Worked mutants of a minibinder against a sigma factor sensor

Target, the Sensor of ECF-type sigma factor from Bacteroidota bacterium (possibly one domain of it): MKIYHIATLILLTLAGILRTGAQQPDEFPETDRMDRLNAQKIAFFTNRMQLTPEESEKFWPVYNEYQKKRTDIQEQRRQLQVRYAREQSKLNDAEILQMTDQFIELQVEETELAREYHEKFKQVLPIRKVLRLYHTENQYKTFLLRQLRERAANIRQGPRR
Starting binder, 64 residues: EDDDDDDDSDGGFSKQVSELAELLMELKNDDDVSDDDKKEVLEEIKILVKTFGDFEDLYDLFAQ

The site is a helical surface on the target, where greasy residues (L37, L144, L145, L148, A152, I155) sit among basic ones (K141, R149, R151, R156). The starting binder covers it with three helices. F13, L20, L23 and L27 on helix 1 and I47 and L48 on helix 2 supply nonpolar contacts, as do F52 in a loop and F55 on helix 3. E19, E26, E40, E44 and D54 form salt bridges with target arginines and K141. Every structure and every change in binding below is a model's prediction, not a laboratory observation. Each mutant is built on the parent, the best design so far, and replaces it only if predicted to bind better.

Problem. The first mutant carries the swaps L27F and V49M. In the parent, L27 on helix 1 packs against the target's A152, I155 and R156, while V49 on helix 2 only grazes R78. Does L27F with V49M leave the binding affinity of the binder intact?

Solution. No, the predicted affinity drops, and the parent stays. F27 keeps all three contacts and M49 now packs on R78, but nearby L23 loses A153 and E26 loses its packing on R156. The larger ring may disturb its neighbours, though the contacts don't settle the matter.

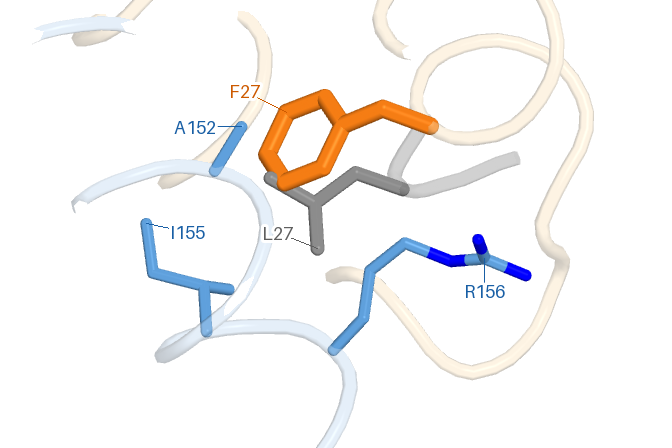
L27F near the target's A152, I155 and R156, with the old side chain gray, the new one orange and the target's residues blue. The close-ups each come from a single predicted structure, whose polar contacts are dashed; a bond that most other predictions lack is treated as absent in the text.

Problem. The next mutant combines L23A, L27P and F52V. L23 packs on the target's R149, A152, A153 and R156, L27 on A152, I155 and R156, and F52 on Y140, K141 and L144. L23A, L27P, F52V: keep or toss, binding-wise?

Solution. Toss; binding is predicted to be far worse, so the parent stands. The model finds no placement it trusts, which leaves no new contacts to read. Proline fits poorly inside a helix, so L27P is a likely contributor, but the three swaps can't be separated.

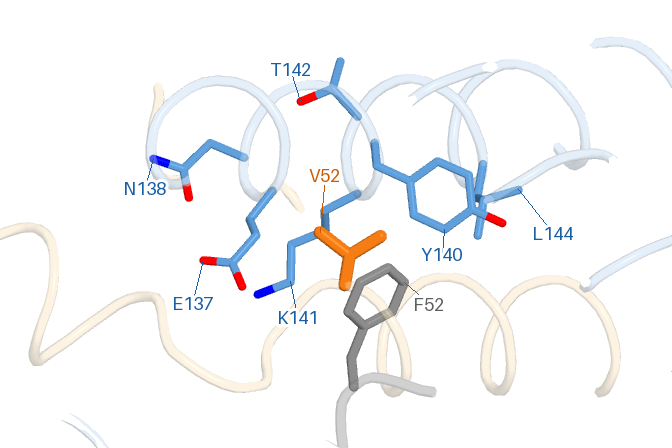
F52V laid onto the earlier design's pose, near the target's Y140, K141 and L144.

Problem. This mutant has I47L and F55K. I47 packs on the target's R33 and L37, and F55 on K141 and L145. State whether the pair is favourable or unfavourable for binding.

Solution. Strongly unfavourable, by prediction; the parent is kept. Again no reliable pose emerges. A plausible reason is that K55 would bring a positive charge towards K141, which is also positive, though I47L may share the blame.

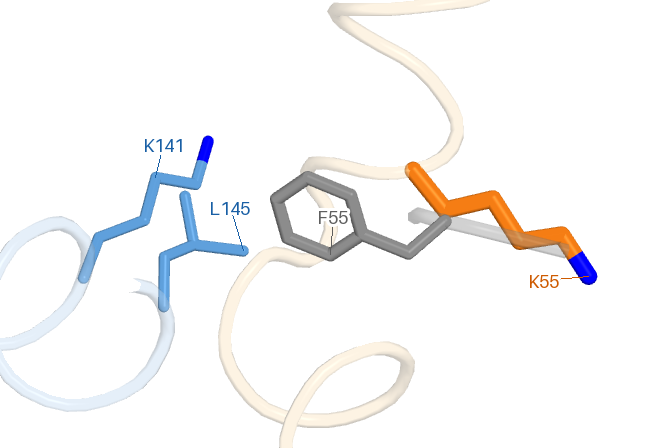
F55K laid onto the earlier design's pose, near the target's K141 and L145.

Problem. Now V17A joins F55Y. V17 on helix 1 merely brushes L145, and F55 packs on K141 and L145. Evaluate how this mutant compares with the parent.

Solution. It probably falls far short of the parent, which carries on. Y55 holds both of F55's contacts, while A17 has no steady contact. Tyrosine's hydroxyl may suit this greasy spot poorly, but the contacts don't account for so large a predicted loss.

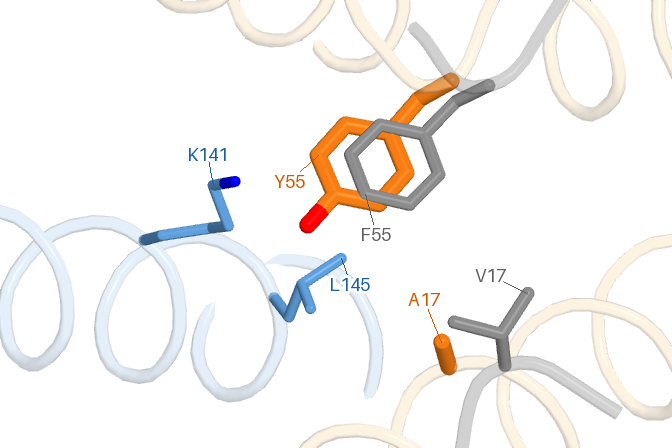
F55Y and V17A near the target's K141 and L145.

Problem. The swaps are L20V and I47F. L20 packs on the target's L148 and R149, and I47 on R33 and L37. Does this mutant leave the binding affinity intact?

Solution. No, the predicted affinity increases, and this mutant becomes the parent. V20 keeps both of L20's contacts. F47 gives up R33 but reaches M34, L37, N38, Y140 and L144. V41 gains R151 and I45 gains L148, while L23 loses A153 and E44 loses L148. The broad nonpolar ring probably fills this pocket better than isoleucine, though L20V came along with it.

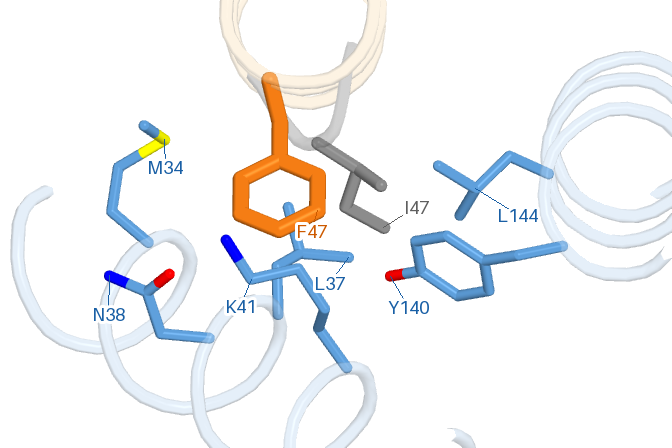
I47F, with the old binder laid onto the new pose, near the target's M34, L37, N38, Y140 and L144.

Problem. Take K39R with F55L. K39 on helix 2 has no steady contact with the target, and F55 packs on K141 and L145. K39R, F55L: keep or toss, binding-wise?

Solution. Toss; binding is predicted to worsen, and the parent remains. R39 is as idle as K39 was. L55 just skims L145 and loses K141, although L48 picks up L145. Leucine is smaller than phenylalanine and has no ring, which may leave this spot underfilled.

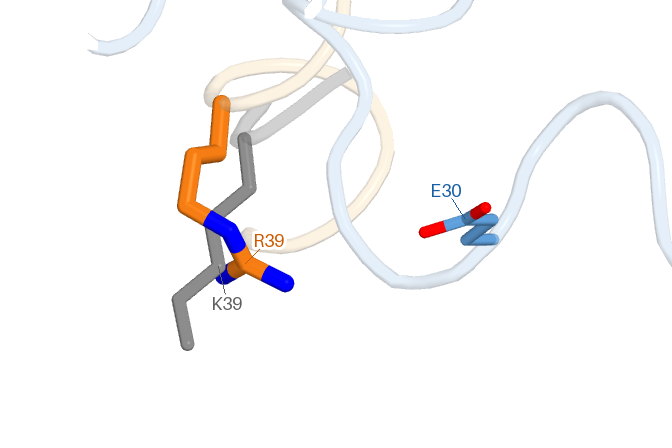
K39R near the target's E30.

Problem. Three swaps come together: D10Q, E44P and F47Y. D10 touches nothing steadily. E44 forms salt bridges with R33 and R151 and packs on R151. F47 packs on M34, L37, N38, Y140 and L144. State whether the set is favourable or unfavourable for binding.

Solution. Unfavourable, the model predicts, so the parent holds. Q10 stays idle. Y47 loses N38 but keeps the other packing, and its side chain adds hydrogen bonds to Y140 and to the backbone of L37. P44 only lightly touches L37, L148 and R151. The likeliest cost is the loss of E44's two salt bridges, though F47Y isn't cleared.

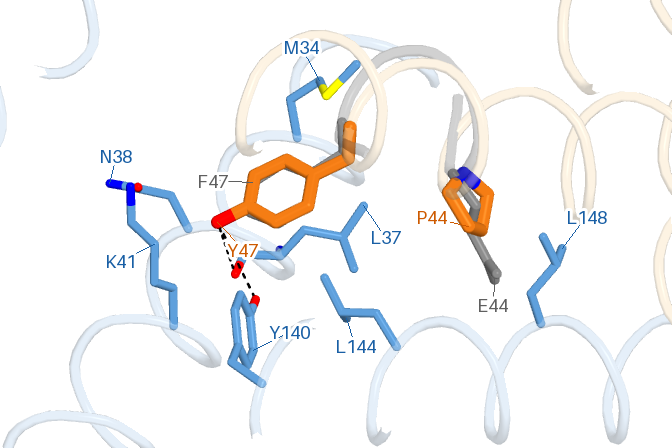
F47Y and E44P near the target's M34, L37, Y140, L144 and L148.

Problem. The swaps are Q16M and E26N. Q16 on helix 1 barely reaches L145, and E26 forms a salt bridge with R156. Evaluate how this mutant compares with the parent.

Solution. It probably matches the parent, which is retained. M16 packs on L145, R146 and R149, L23 regains A153, and N26 still packs on R156 but without the salt bridge. The binder also shifts on the surface. New packing may be offsetting the lost charge pairing.

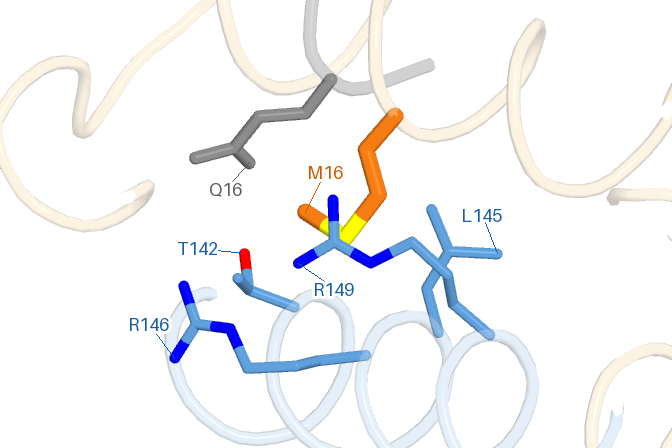
Q16M near the target's T142, L145, R146 and R149.

Problem. Here L23Y is paired with F47K. L23 packs on the target's R149 and A152, and F47 sits among M34, L37, N38, Y140 and L144. Does this mutant leave the binding affinity intact?

Solution. No, the predicted affinity drops steeply, and the parent is unchanged. The model offers no pose worth reading. A charged lysine is a poor substitute for phenylalanine in a largely nonpolar pocket, but L23Y could matter too.

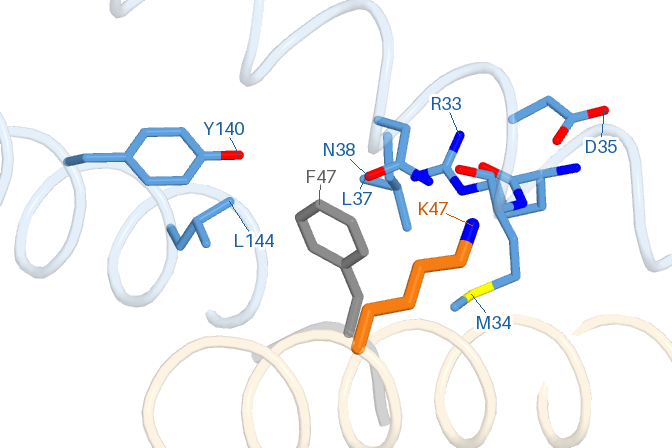
F47K laid onto the earlier design's pose, near the target's M34, L37, N38, Y140 and L144.

Problem. Consider E19R and F47I. E19 on helix 1 lies lightly against R149, and F47 has the same five packing partners as before. E19R, F47I: keep or toss, binding-wise?

Solution. Toss; binding is predicted to worsen, and the parent stays. R19 now sits close to R149, like charge facing like. I47 packs only on R33 and L37. The pose shifts: E43 loses its packing on R33 and E44 its salt bridge there, while L48 gains L148 and D54 packs on K141. Charge repulsion and a less filled pocket could each contribute.

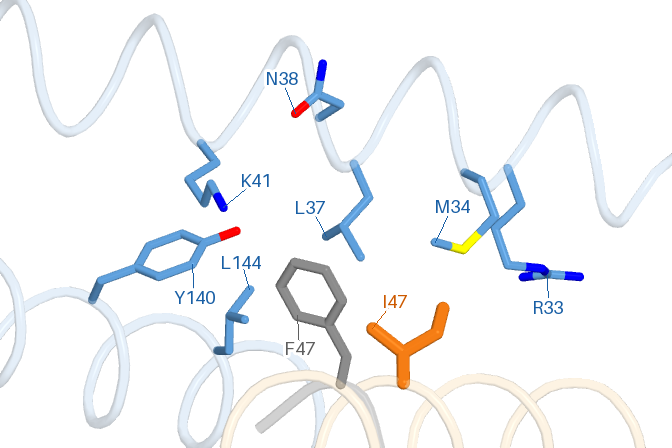
F47I near the target's R33, M34, L37, N38, Y140 and L144.

Problem. This mutant has D8S and D37M. D8, in the loop before helix 1, has no steady contact, and D37 on helix 2 packs on I155. State whether the pair is favourable or unfavourable for binding.

Solution. Neither; it looks neutral in the prediction, and the parent is kept. S8 touches nothing steadily, M37 still packs on I155, and V41 loses R151. Methionine can make the same nonpolar contact, which may be all this position supplies.

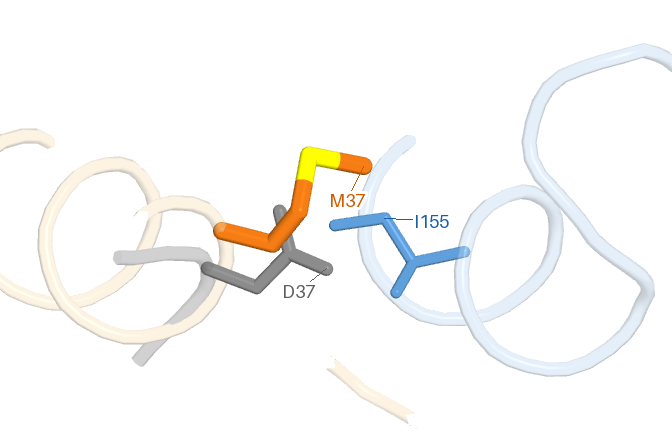
D37M near the target's I155.

Problem. Next come L48M and F52S. L48 on helix 2 packs on L144, and F52 in the following loop packs on Y140, K141 and L144. Evaluate how this mutant compares with the parent.

Solution. It probably outperforms the parent and takes its place. M48 packs on both L144 and L148. S52 keeps only K141, but neighbouring T51 now hydrogen-bonds to K41 through both backbone and side chain, and E44 packs on L148. L23 loses R149, E43 loses R33 and F47 loses L144. The smaller, polar serine may let the loop settle closer to K41, though L48M may help as well.

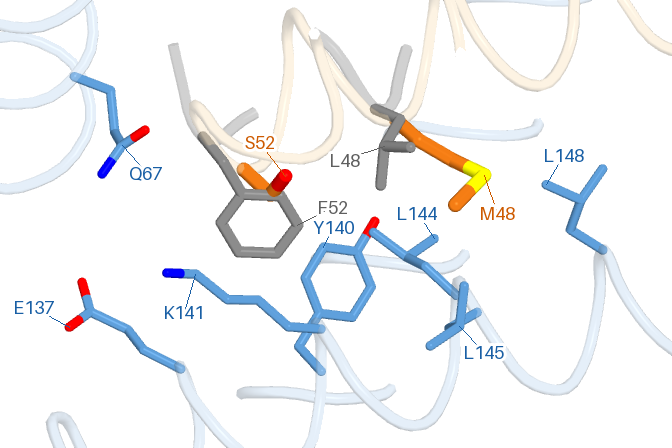
F52S and L48M near the target's Y140, K141, L144 and L148.

Problem. The swaps are E26D, T51Q and G53E. E26 packs on R156 and forms a salt bridge with it. T51 has its two hydrogen bonds to K41 and packs on Y140. G53, at the start of helix 3, only grazes R70 and Q74. Does this mutant leave the binding affinity intact?

Solution. No, the predicted affinity increases, and this mutant is the new parent. D26 keeps both of E26's interactions. Q51 loses the backbone hydrogen bond but keeps the side-chain one, and packs on K41, Y140 and L144. E53 packs on Q74 and forms a salt bridge with R77, despite lying near the like-charged E110. L23 regains R149 and E40 packs on R33, while D54 loses its packing on K141. The added reach and charge at 51 and 53 probably help, but no mutant tests them singly.

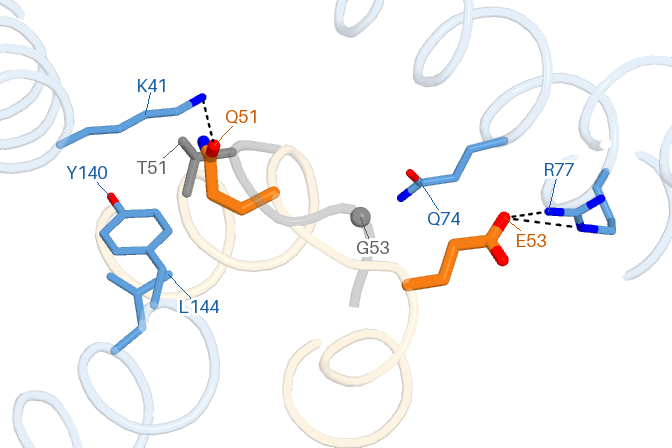
T51Q and G53E near the target's K41, Q74, R77, Y140 and L144.

Problem. Now L24A, D26N and F55N arrive together. L24 brushes L148, D26 packs on and salt-bridges R156, and F55 packs on K141, L144 and L145. L24A, D26N, F55N: keep or toss, binding-wise?

Solution. Toss; binding is predicted to be far worse, and the parent stays. No trustworthy pose results. F55N puts a small polar group where a large nonpolar ring had been, a plausible main cause, though the other two swaps can't be excluded.

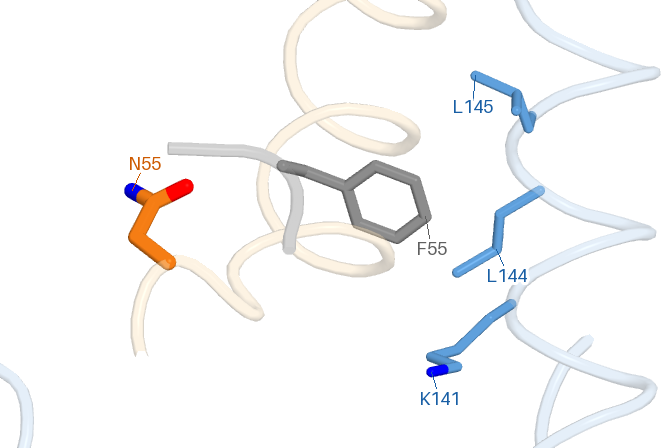
F55N laid onto the earlier design's pose, near the target's K141, L144 and L145.

Problem. Take D37E, V41R and F47H. D37 packs on I155, V41 on R151, and F47 on M34, L37 and N38. State whether the set is favourable or unfavourable for binding.

Solution. Strongly unfavourable, by prediction; the parent is retained. E37 has no steady contact. R41 packs on I155 and its side chain hydrogen-bonds to that residue's backbone. H47 packs on E30 and R33 instead of the old pocket. The pose shifts, and D26 loses its salt bridge with R156. Histidine is more polar than phenylalanine, which may be why the pocket is abandoned, but the swaps act together.

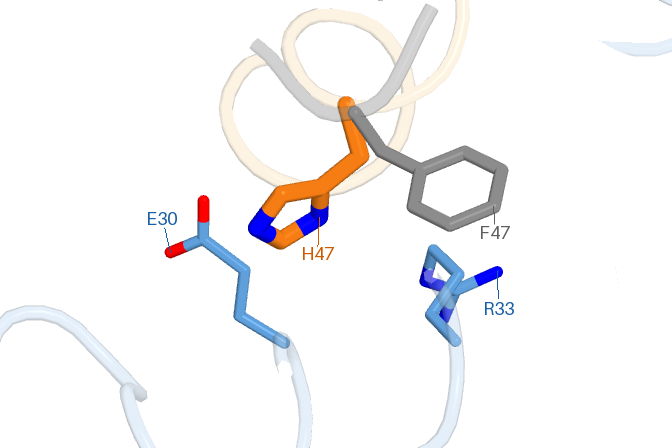
F47H, with the old binder laid onto the new pose, near the target's E30 and R33.

Problem. This mutant carries D7E and D37N. D7, in the loop before helix 1, has no steady contact, and D37 packs on I155. Evaluate how it compares with the parent.

Solution. It probably matches the parent, which is left in place. E7 stays free of the target and N37 still packs on I155. Asparagine is close to aspartate in size, so the contact seems not to need the charge.

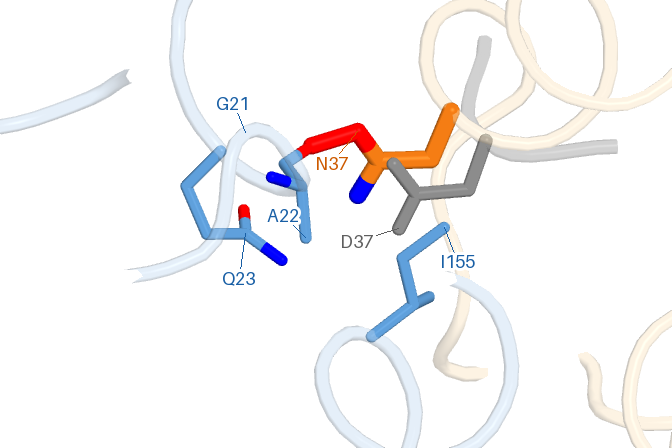
D37N near the target's G21, A22, Q23 and I155.

The best design overall is therefore the mutant that brought in E26D, T51Q and G53E, on top of L20V, I47F, L48M and F52S. It is predicted to bind far better than the starting binder, through a confidently modelled interface.

Final binder: EDDDDDDDSDGGFSKQVSEVAELLMDLKNDDDVSDDDKKEVLEEIKFMVKQSEDFEDLYDLFAQ

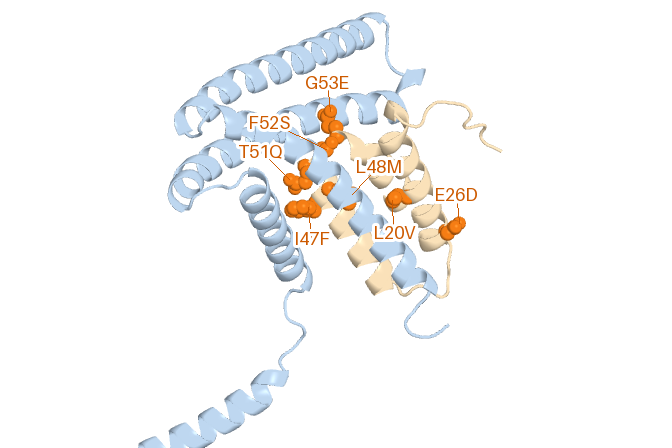
The whole final complex, target pale blue and binder pale orange, with the side chains that differ from the start shown as orange spheres.

What does this target want from a binder? The predictions favor nonpolar rings at two places. Position 47 does best with phenylalanine over M34, L37 and N38; mutants with isoleucine, tyrosine, lysine or histidine there all fare worse. Position 55 also favors phenylalanine, against K141, L144 and L145; leucine, tyrosine, lysine and asparagine all appear in losing mutants. Other swaps accompanied each of these, so the pattern is stronger than any single case.

Around the pockets, the basic surface favors acidic side chains: E19 facing R149, D26 facing R156, E40 and E44 facing R33 and R151, D54 facing K141, and E53 facing R77. Asparagine at 26 appears once in a neutral mutant and once in a poor one, so that salt bridge may be helpful rather than essential. Near K41, Q51 suits a polar side chain with some reach, and S52 next to it shows that a large ring isn't required there. Position 37 is forgiving: aspartate, methionine and asparagine look equivalent.

The predictions advise against lysine or arginine facing the target's own basic residues, polar groups in the pockets of F47 and F55, and proline within the contacting helices.